The surface we are looking at is a mostly helical patch of an EF-hand domain-containing protein from Bdelloidea, where hydrophobic side chains lie among polar ones and a few loop residues. An 85-residue minibinder covers it, chiefly with its second helix. Every structure here is predicted, and every effect comes from a computed assessment of the interface, not a measurement.

Here is the target: MGARSSRDTHENWDMNELSQATGVSPQQIQKIYQSFQQAAGRDGVLDQSEFAGLYSHFPGAQQQGPEYMQQQIPRLFRTFDRDRSGALSFDEFLNAIVMMNRNMPRQDRINFLVQQNNKQGRQQGDGRITPEYGHQVFRRLNDYYGLPPGTEHQCWKELDRNNRGYVTQNEFSQYISRQPVYNQRYQS

And here is the starting binder: SEESEEERERRKLREFRRYKRRLRQLERELERIEAYMRRRAGVASEEEAERLERKRRELRRQILIVLISMVFSFTEEELERFERQ

A model of the two together, with the target as the first chain:
Amino acid sequence: MGARSSRDTHENWDMNELSQATGVSPQQIQKIYQSFQQAAGRDGVLDQSEFAGLYSHFPGAQQQGPEYMQQQIPRLFRTFDRDRSGALSFDEFLNAIVMMNRNMPRQDRINFLVQQNNKQGRQQGDGRITPEYGHQVFRRLNDYYGLPPGTEHQCWKELDRNNRGYVTQNEFSQYISRQPVYNQRYQS
Amino acid sequence: SEESEEERERRKLREFRRYKRRLRQLERELERIEAYMRRRAGVASEEEAERLERKRRELRRQILIVLISMVFSFTEEELERFERQ
């Protein structure tokens, strides 16, 4: 069951997909979703100010300190606000919170960003990544790491230089591991 | 020295119970403010109505924070087990 939104929307989320992506049980997702609907405004989404206010209280955020959080909250919001609506839906919110609160090693964080449950350009069952899915993932990564909009197209062109129209999960991961911008120290 | 498995379990149960107490407290406060807002409907000044609404939203946000914090503080198995105690 998806959240209702004030915008024209492809914002339905699937309980099973969200549970698999986040590792949170369907029972807990249901409880959190009901509370999210009450905490979010009438349109069922969170703007950046609301996200910052909620996020700063979670255990992973408190371990990082206030200066780090001031830098990361706008990047996290941009990373998970996939349609640039200026607001996060429930599934975007939960994914952002899970990523930050699991204290993931750098590679696992990159893998989580790659494996995000997307409704468009979904990865095929054999592990192949379509151009649509790949562009979305690079946009998310590049937003997180501070690269300009549009750089996802160059990343995909370099990765699928043979123009096959797909890459494997391993090829995608190897490309990312080689990029200097993605090798920045996440935290000390 | 290292904490025993039994000591860790009891510490986690105490922490779970602290979250549950906080949640109940917030829920009661939310009920009180919502009842008060109903009594003040149509009578409250614009400034009072805005203040009450901000307080209601803050309580709802705190409830959400507690629920999510519990999900990240305990495993699903622990949550199910502690709920039965």
């Amino acid at each position: 069951m998806g959240a209702r939104s004030s915008r024209d929307t492809h914002e339905n989320w699937d309980m099973n997909e969200l549970s698999q992506a986040t590792g949170v049980s369907p029972q807990q997702i249901q409880k959190i979703y009901q509370s999210f609907q009450q905490a979010a405004g009438r349109d069922g989404v969170l703007d950046q100010s609301e996200f910052a206010g909620l996020y700063s209280h979670f255990p992973g955020a408190q371990q990082q300190g206030p200066e780090y959080m001031q830098q990361q909250i706008p990047r996290l919001f941009r990373t998970f606000d996939r349609d640039r609506s200026g607001a996060l839906s429930f599934d975007e919110f939960l994914n952002a919170i899970v990523m930050m609160n699991r204290n993931m090693p750098r590679q696992d964080r990159i893998n989580f960003l790659v494996q995000q449950n997307n409704k468009q350009g979904r990865q095929q069952g054999d592990g192949r990544i379509t151009p649509e899915y790949g562009h979305q993932v690079f946009r998310r990564l590049n937003d997180y790491y501070g690269l300009p909009p549009g750089t996802e197209h160059q990343c995909w062109k370099e990765l699928d230089r043979n123009n096959r129209g797909y890459v494997t999960q391993n090829e995608f991961s190897q490309y990312i591991s080689r990029q200097p911008v993605y090798n920045q120290r996440y935290q000390s | 020295s290292e904490e025993s498995e039994e000591e860790r379990e009891r510490r986690k149960l105490r922490e779970f119970r602290r979250y549950k107490r906080r949640l109940r407290q917030l829920e009661r406060e939310l009920e009180r403010i919502e009842a008060y807002m109903r009594r003040r409907a149509g009578v409250a000044s614009e400034e009072e109505a805005e203040r009450l609404e901000r307080k209601r939203r803050e309580l709802r946000r705190q409830i959400l924070i507690v629920l999510i914090s519990m999900v990240f503080s305990f495993t699903e198995e622990e949550l199910e087990r502690f709920e039965r105690q």

Each step mutates the baseline, our best design so far. Mutated residues always belong to the binder, and the residues they touch belong to the target.

## Step 1

We begin with I65Q and I68L. I65 rests on the target's L54, H57 and F58, and I68 on I32, F58 and F93. The result is a far poorer predicted binder, with no reliable placement. A polar glutamine probably suits this greasy surface badly, though leucine's different branching may also matter.

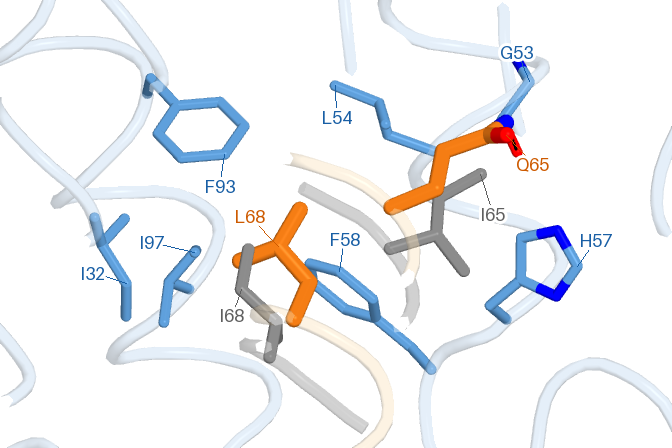
I68L and I65Q, with old side chains gray, new ones orange, and target residues including I32, L54 and F58 blue. The close-ups each come from a single predicted structure, whose polar contacts are dashed; a bond that most other predictions lack is treated as absent in the text.

## Step 2

Next come R60K, L64T, L67D and I68Y. R60 meets Q38 and A39; L64 contacts S35, F36, A39 and L54; L67 grazes K31 and S35; I68 adjoins F58. Together they are computed to be strongly unfavorable. No dependable complex emerges, perhaps reflecting added polarity and crowding.

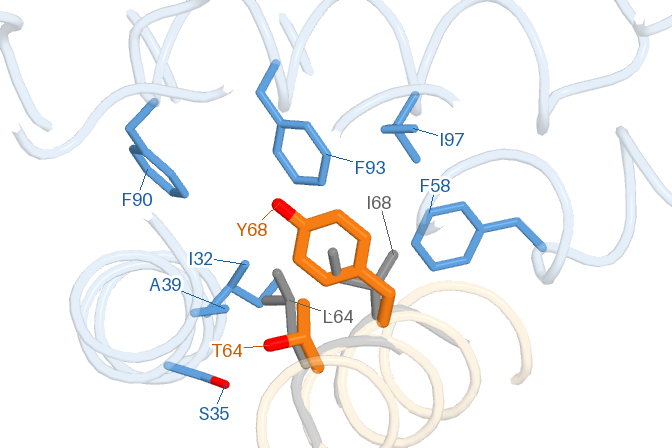
I68Y and L64T, overlaid on the baseline pose near target I32, S35 and F58.

## Step 3

Now take R60M, I68F and E76P. R60 and I68 sit as before, while E76, in helix 3, hydrogen-bonds to S25. This set is predicted to destabilize the complex severely, leaving its geometry uncertain. Phenylalanine may be too large, and proline may disturb the helix.

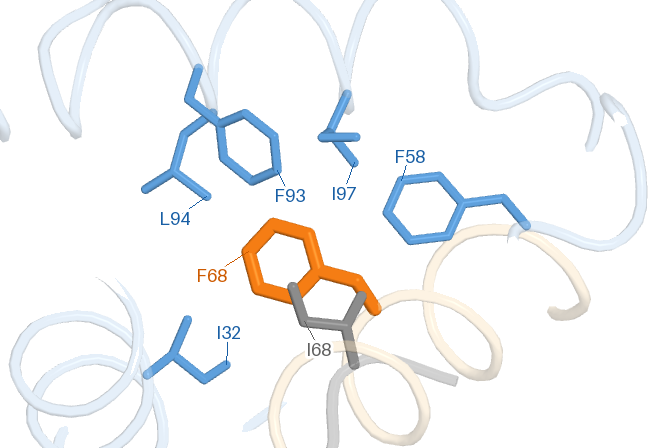
I68F among target I32, F58 and F93.

## Step 4

R60Y changes the arginine beside Q38 and A39, and I68V shortens the isoleucine against I32, F58 and F93. This is a better predicted binder, and it becomes our baseline. Y60 keeps the same partners, while V68 trades F93 for I97. The binder's L64 reaches F93 but loses A39 and its backbone hydrogen bond to S35; its R56 hydrogen-bonds to Q38, and its L67 settles against K31. The helix may fit more snugly, though neither mutation alone can take the credit.

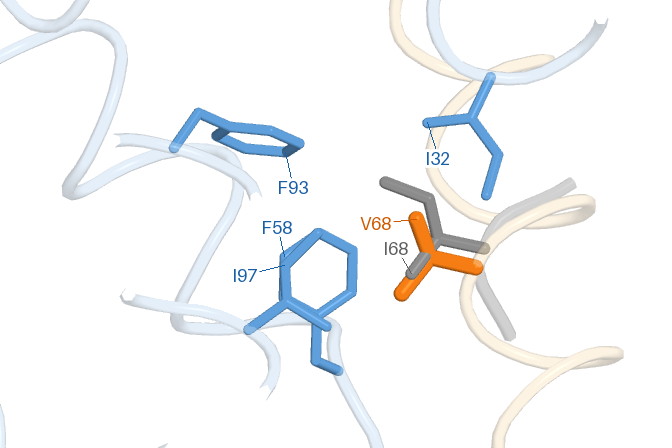
I68V beside target I32, F58, F93 and I97.

## Step 5

Consider three aromatics: R61Y, L64Y and V68W. R61 touches A39 and L54, L64 lies against F36 and F93, and V68 against I32 and F58. The combination is computed to be highly unfavorable. No clear pose remains, possibly because the rings overfill the central site.

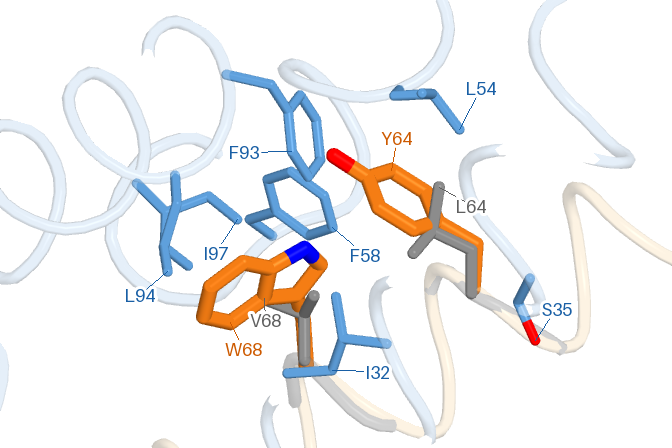
L64Y and V68W, overlaid on the baseline pose near target I32, L54 and F93.

## Step 6

Here we have E53R, R61G and F72E. E53 has no steady partner, R61 leans on L54, and F72 covers F58, P59, I97 and N101. We get a much poorer predicted binder that cannot be placed confidently. Glycine may loosen the helix, and glutamate probably mismatches the largely nonpolar patch.

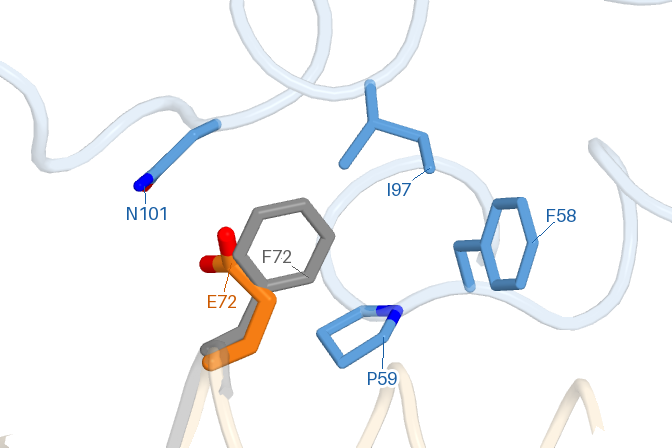
F72E, overlaid on the baseline pose by target F58, P59, I97 and N101.

## Step 7

E53D alters that same free position, L64Q the leucine against F36 and F93, and V71L the valine on V24. These are predicted to destabilize the complex greatly. Without a trustworthy structure, we can only suspect the cost of burying glutamine's amide.

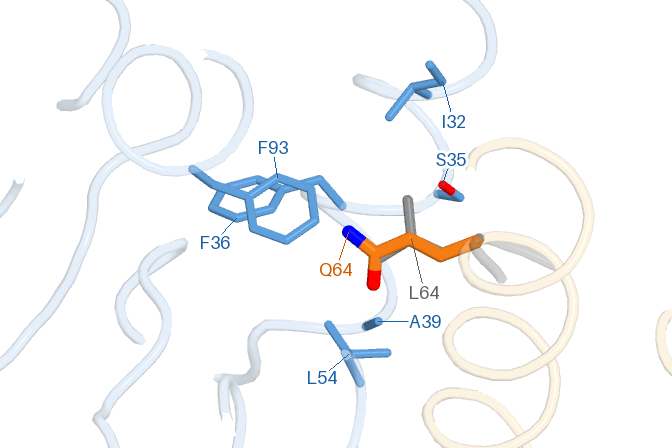
L64Q facing target F36, L54 and F93.

## Step 8

What about R61V, L64Y, S69V and E76H? R61 and L64 share L54, while S69 and E76 touch loop residues P59 and S25, respectively. The variant is a far poorer predicted binder, of uncertain orientation. Tyrosine at 64 recurs, again suggesting crowding.

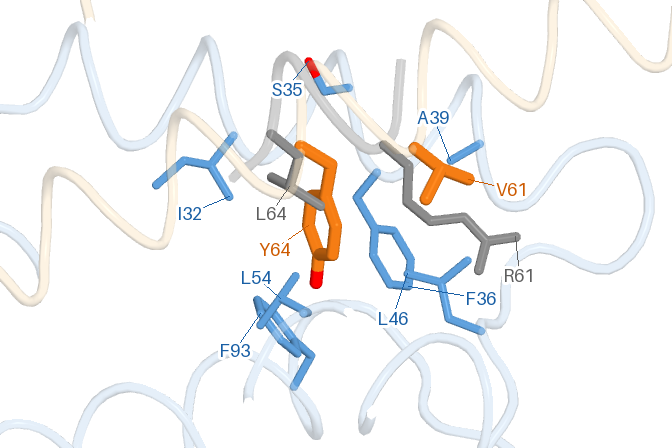
L64Y and R61V near target F36, A39 and L54.

## Step 9

We turn to Y60E, I65V, L67E and V71L. Y60 lies on Q38 and A39, I65 on L54, H57 and F58, L67 on K31 and I32, and V71 on V24. The set is computed to be unfavorable. E60 and V65 keep their partners, E67 exchanges I32 for a hydrogen bond to S35, and L71 adds Q28 and I32. The binder's R56 loses its bond to Q38, which, with thinner packing at 60 and 65, may outweigh the additions.

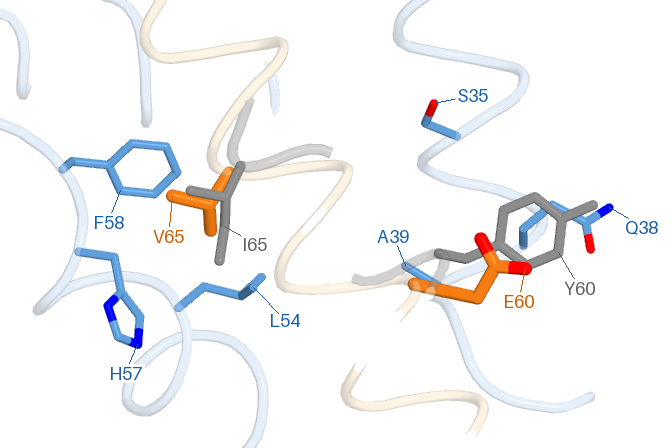
I65V and Y60E with target Q38, A39, L54 and F58.

## Step 10

L30I and A35E fall in helix 1, without steady target contacts; Y60M and S69H replace residues touching Q38 and P59, respectively. This makes a poorer predicted binder. Yet M60 keeps its partners, H69 hydrogen-bonds to the backbone of H57, and the binder's F72 gains R102. The contacts don't explain this result.

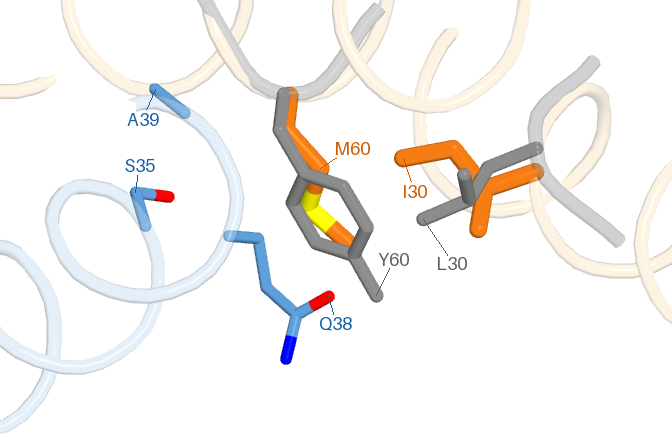
Y60M and L30I, shown with target S35, Q38 and A39.

## Step 11

Now come E50W, L67M, V71K and E76T. E50 lacks a regular partner, L67 meets K31 and I32, V71 meets V24, and E76 meets S25. They are predicted to destabilize the complex sharply, and no convincing arrangement appears. Lysine's charge beside the target's nonpolar V24 is one plausible cause.

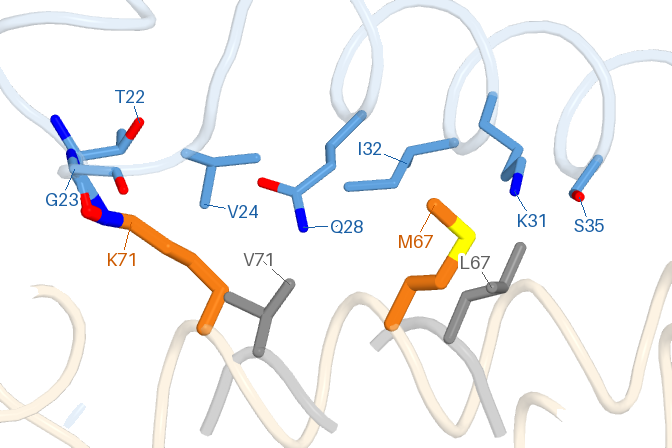
V71K and L67M near target V24, K31 and I32.

## Step 12

E50A and E76N remove two glutamates, the first without a steady contact and the second on S25. The pair is computed to be roughly neutral, so the baseline stays. N76 shifts to hydrogen-bond with the backbone of G23, and the binder's F72 gains a backbone hydrogen bond with N103. This edge seems adaptable.

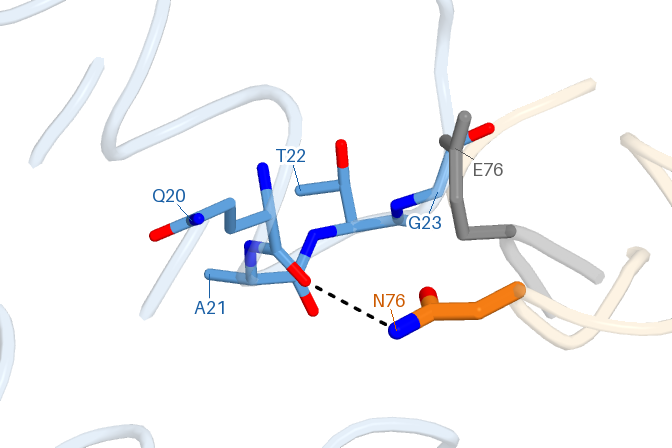
E76N near target T22 and G23, with the old binder overlaid on the new pose.

## Step 13

R57Q, Y60N and I65N introduce three amides. R57 touches G41, Y60 covers Q38 and A39, and I65 spans L54, H57 and F58. This is a much poorer predicted binder, without a settled pose. As in step 1, polarity at 65 is a reasonable suspect.

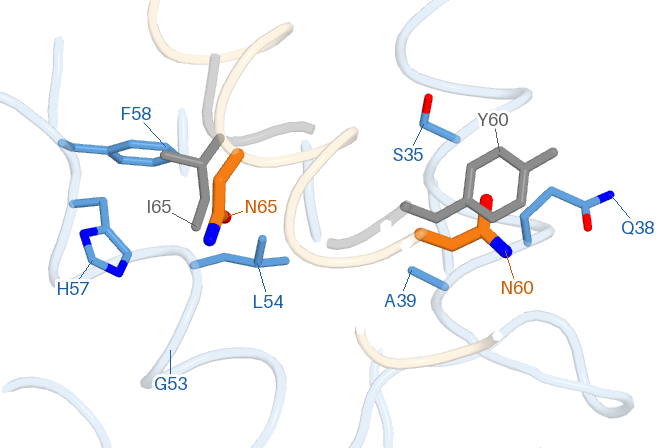
I65N and Y60N beside target Q38, L54 and F58.

## Step 14

With Y60D and E76D, aspartates replace the tyrosine on Q38 and A39 and the glutamate on S25. The change is computed to be unfavorable. D76 hydrogen-bonds to the backbone of S25, but D60 loses A39 and the binder's S69 leaves P59. Aspartate probably covers too little surface at 60.

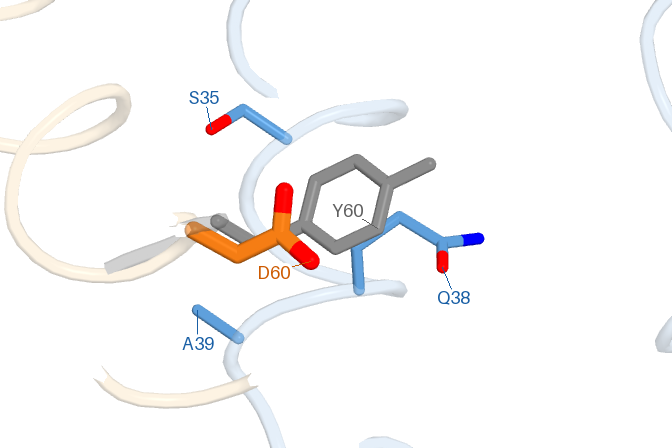
Y60D against target S35, Q38 and A39.

## Step 15

We pair E76D, again beside S25, with V68I, at the valine touching I32, F58 and I97. Predicted binding is essentially unchanged, and we keep the baseline. I68 swaps I97 for F93, which the binder's L64 releases, and D76 only brushes G23 and S25. Both mutations appear tolerated, pointing toward position 60 in steps 4 and 14.

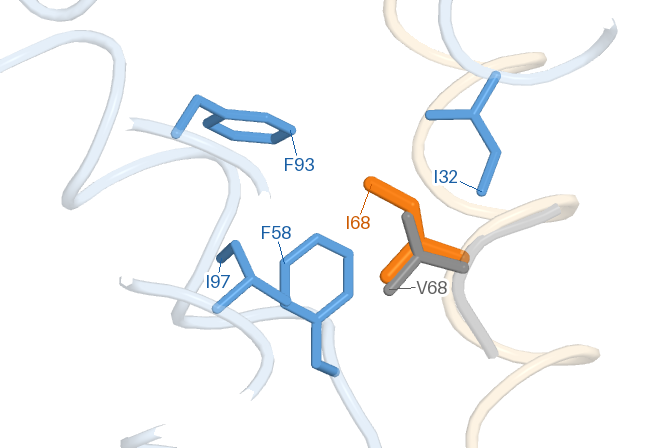
V68I amid target I32, F58, F93 and I97.

## Step 16

Next, E53D, off the interface, accompanies L64F, where leucine contacts S35, F36, L54 and F93. The pair is predicted to destabilize the complex heavily, with no reliable pose. Phenylalanine is still hydrophobic, so size or shape is the likely problem.

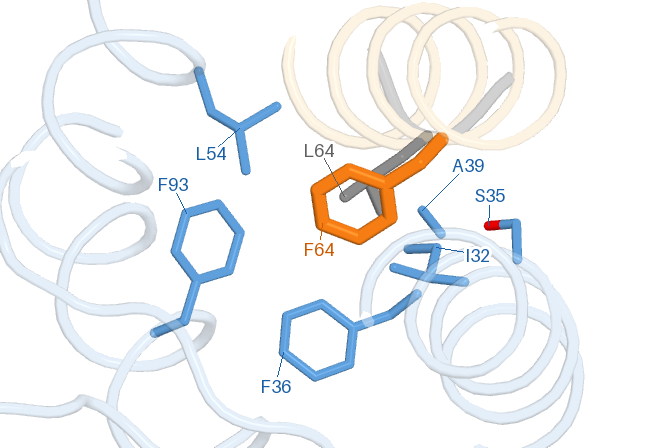
L64F facing target S35, F36, L54 and F93.

## Step 17

Now E53D joins L64V, at that same leucine, and S69N, at the serine on P59. The trio is computed to be favorable, and all three enter the baseline. D53 remains unengaged, V64 loses L54 but keeps its other partners, N69 moves to F58, and the binder's I63 gains S35. A compact valine may let the helix settle, but its contribution isn't isolated.

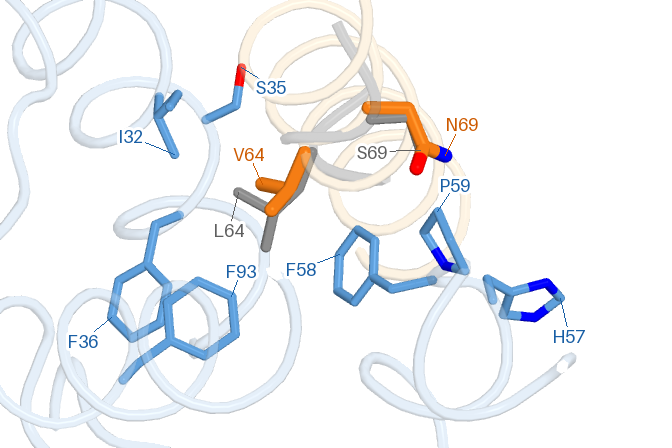
L64V and S69N near target F36, F58, P59 and F93.

## Step 18

V64L and N69S restore earlier residues, alongside L67Y and F72L. V64 currently touches S35, F36 and F93; N69 touches F58; L67 meets K31 and I32; and F72 lies on I97, V98, N101 and R102. Together they are predicted to stabilize the complex, and we keep all four. L64 gains I32 and L54 while leaving S35, Y67 retains K31, and S69 returns to P59. L72 covers F58, P59, I97 and N101, and the binder's V71 adds I32. The gain plausibly comes from shared repacking.

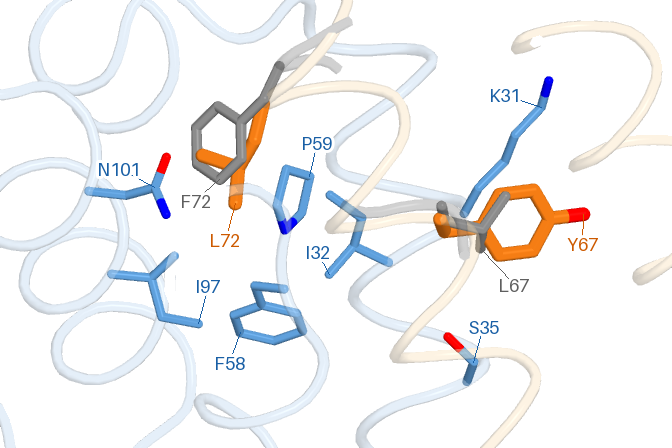
F72L and L67Y with target K31, F58, P59 and I97.

## What this target wants

Step 18 gives the best design of the series, a far better predicted binder than the start, carrying E53D, R60Y, L67Y, I68V and F72L.

Here is its sequence: SEESEEERERRKLREFRRYKRRLRQLERELERIEAYMRRRAGVASEEEAERLDRKRRELYRQILIVYVSMVLSFTEEELERFERQ

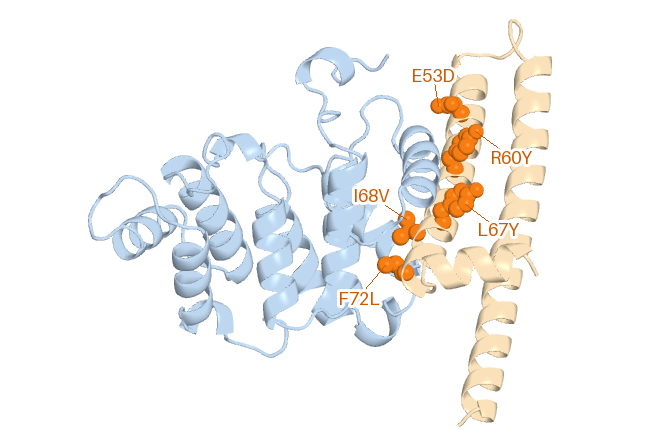
The final complex, with the target pale blue, the binder pale orange, and side chains that differ from the start as orange spheres.

The predictions favor a binder helix with a compact hydrophobic face: leucine or valine at 64, isoleucine at 65, and valine or isoleucine at 68, covering the target's I32, F36, L54, F58 and F93. Valine at 71 and leucine or phenylalanine at 72 extend that face toward the target's V24 and I97.

Around it, they favor tyrosine at 60, over the target's Q38 and A39, and accept leucine or tyrosine at 67, small polar residues at 69, and glutamate, aspartate or asparagine at 76. They argue against aromatic rings at 64 and 68, acids at 60, and polar or charged groups within the hydrophobic face. Because the mutations always came in groups, each of these preferences remains an inference.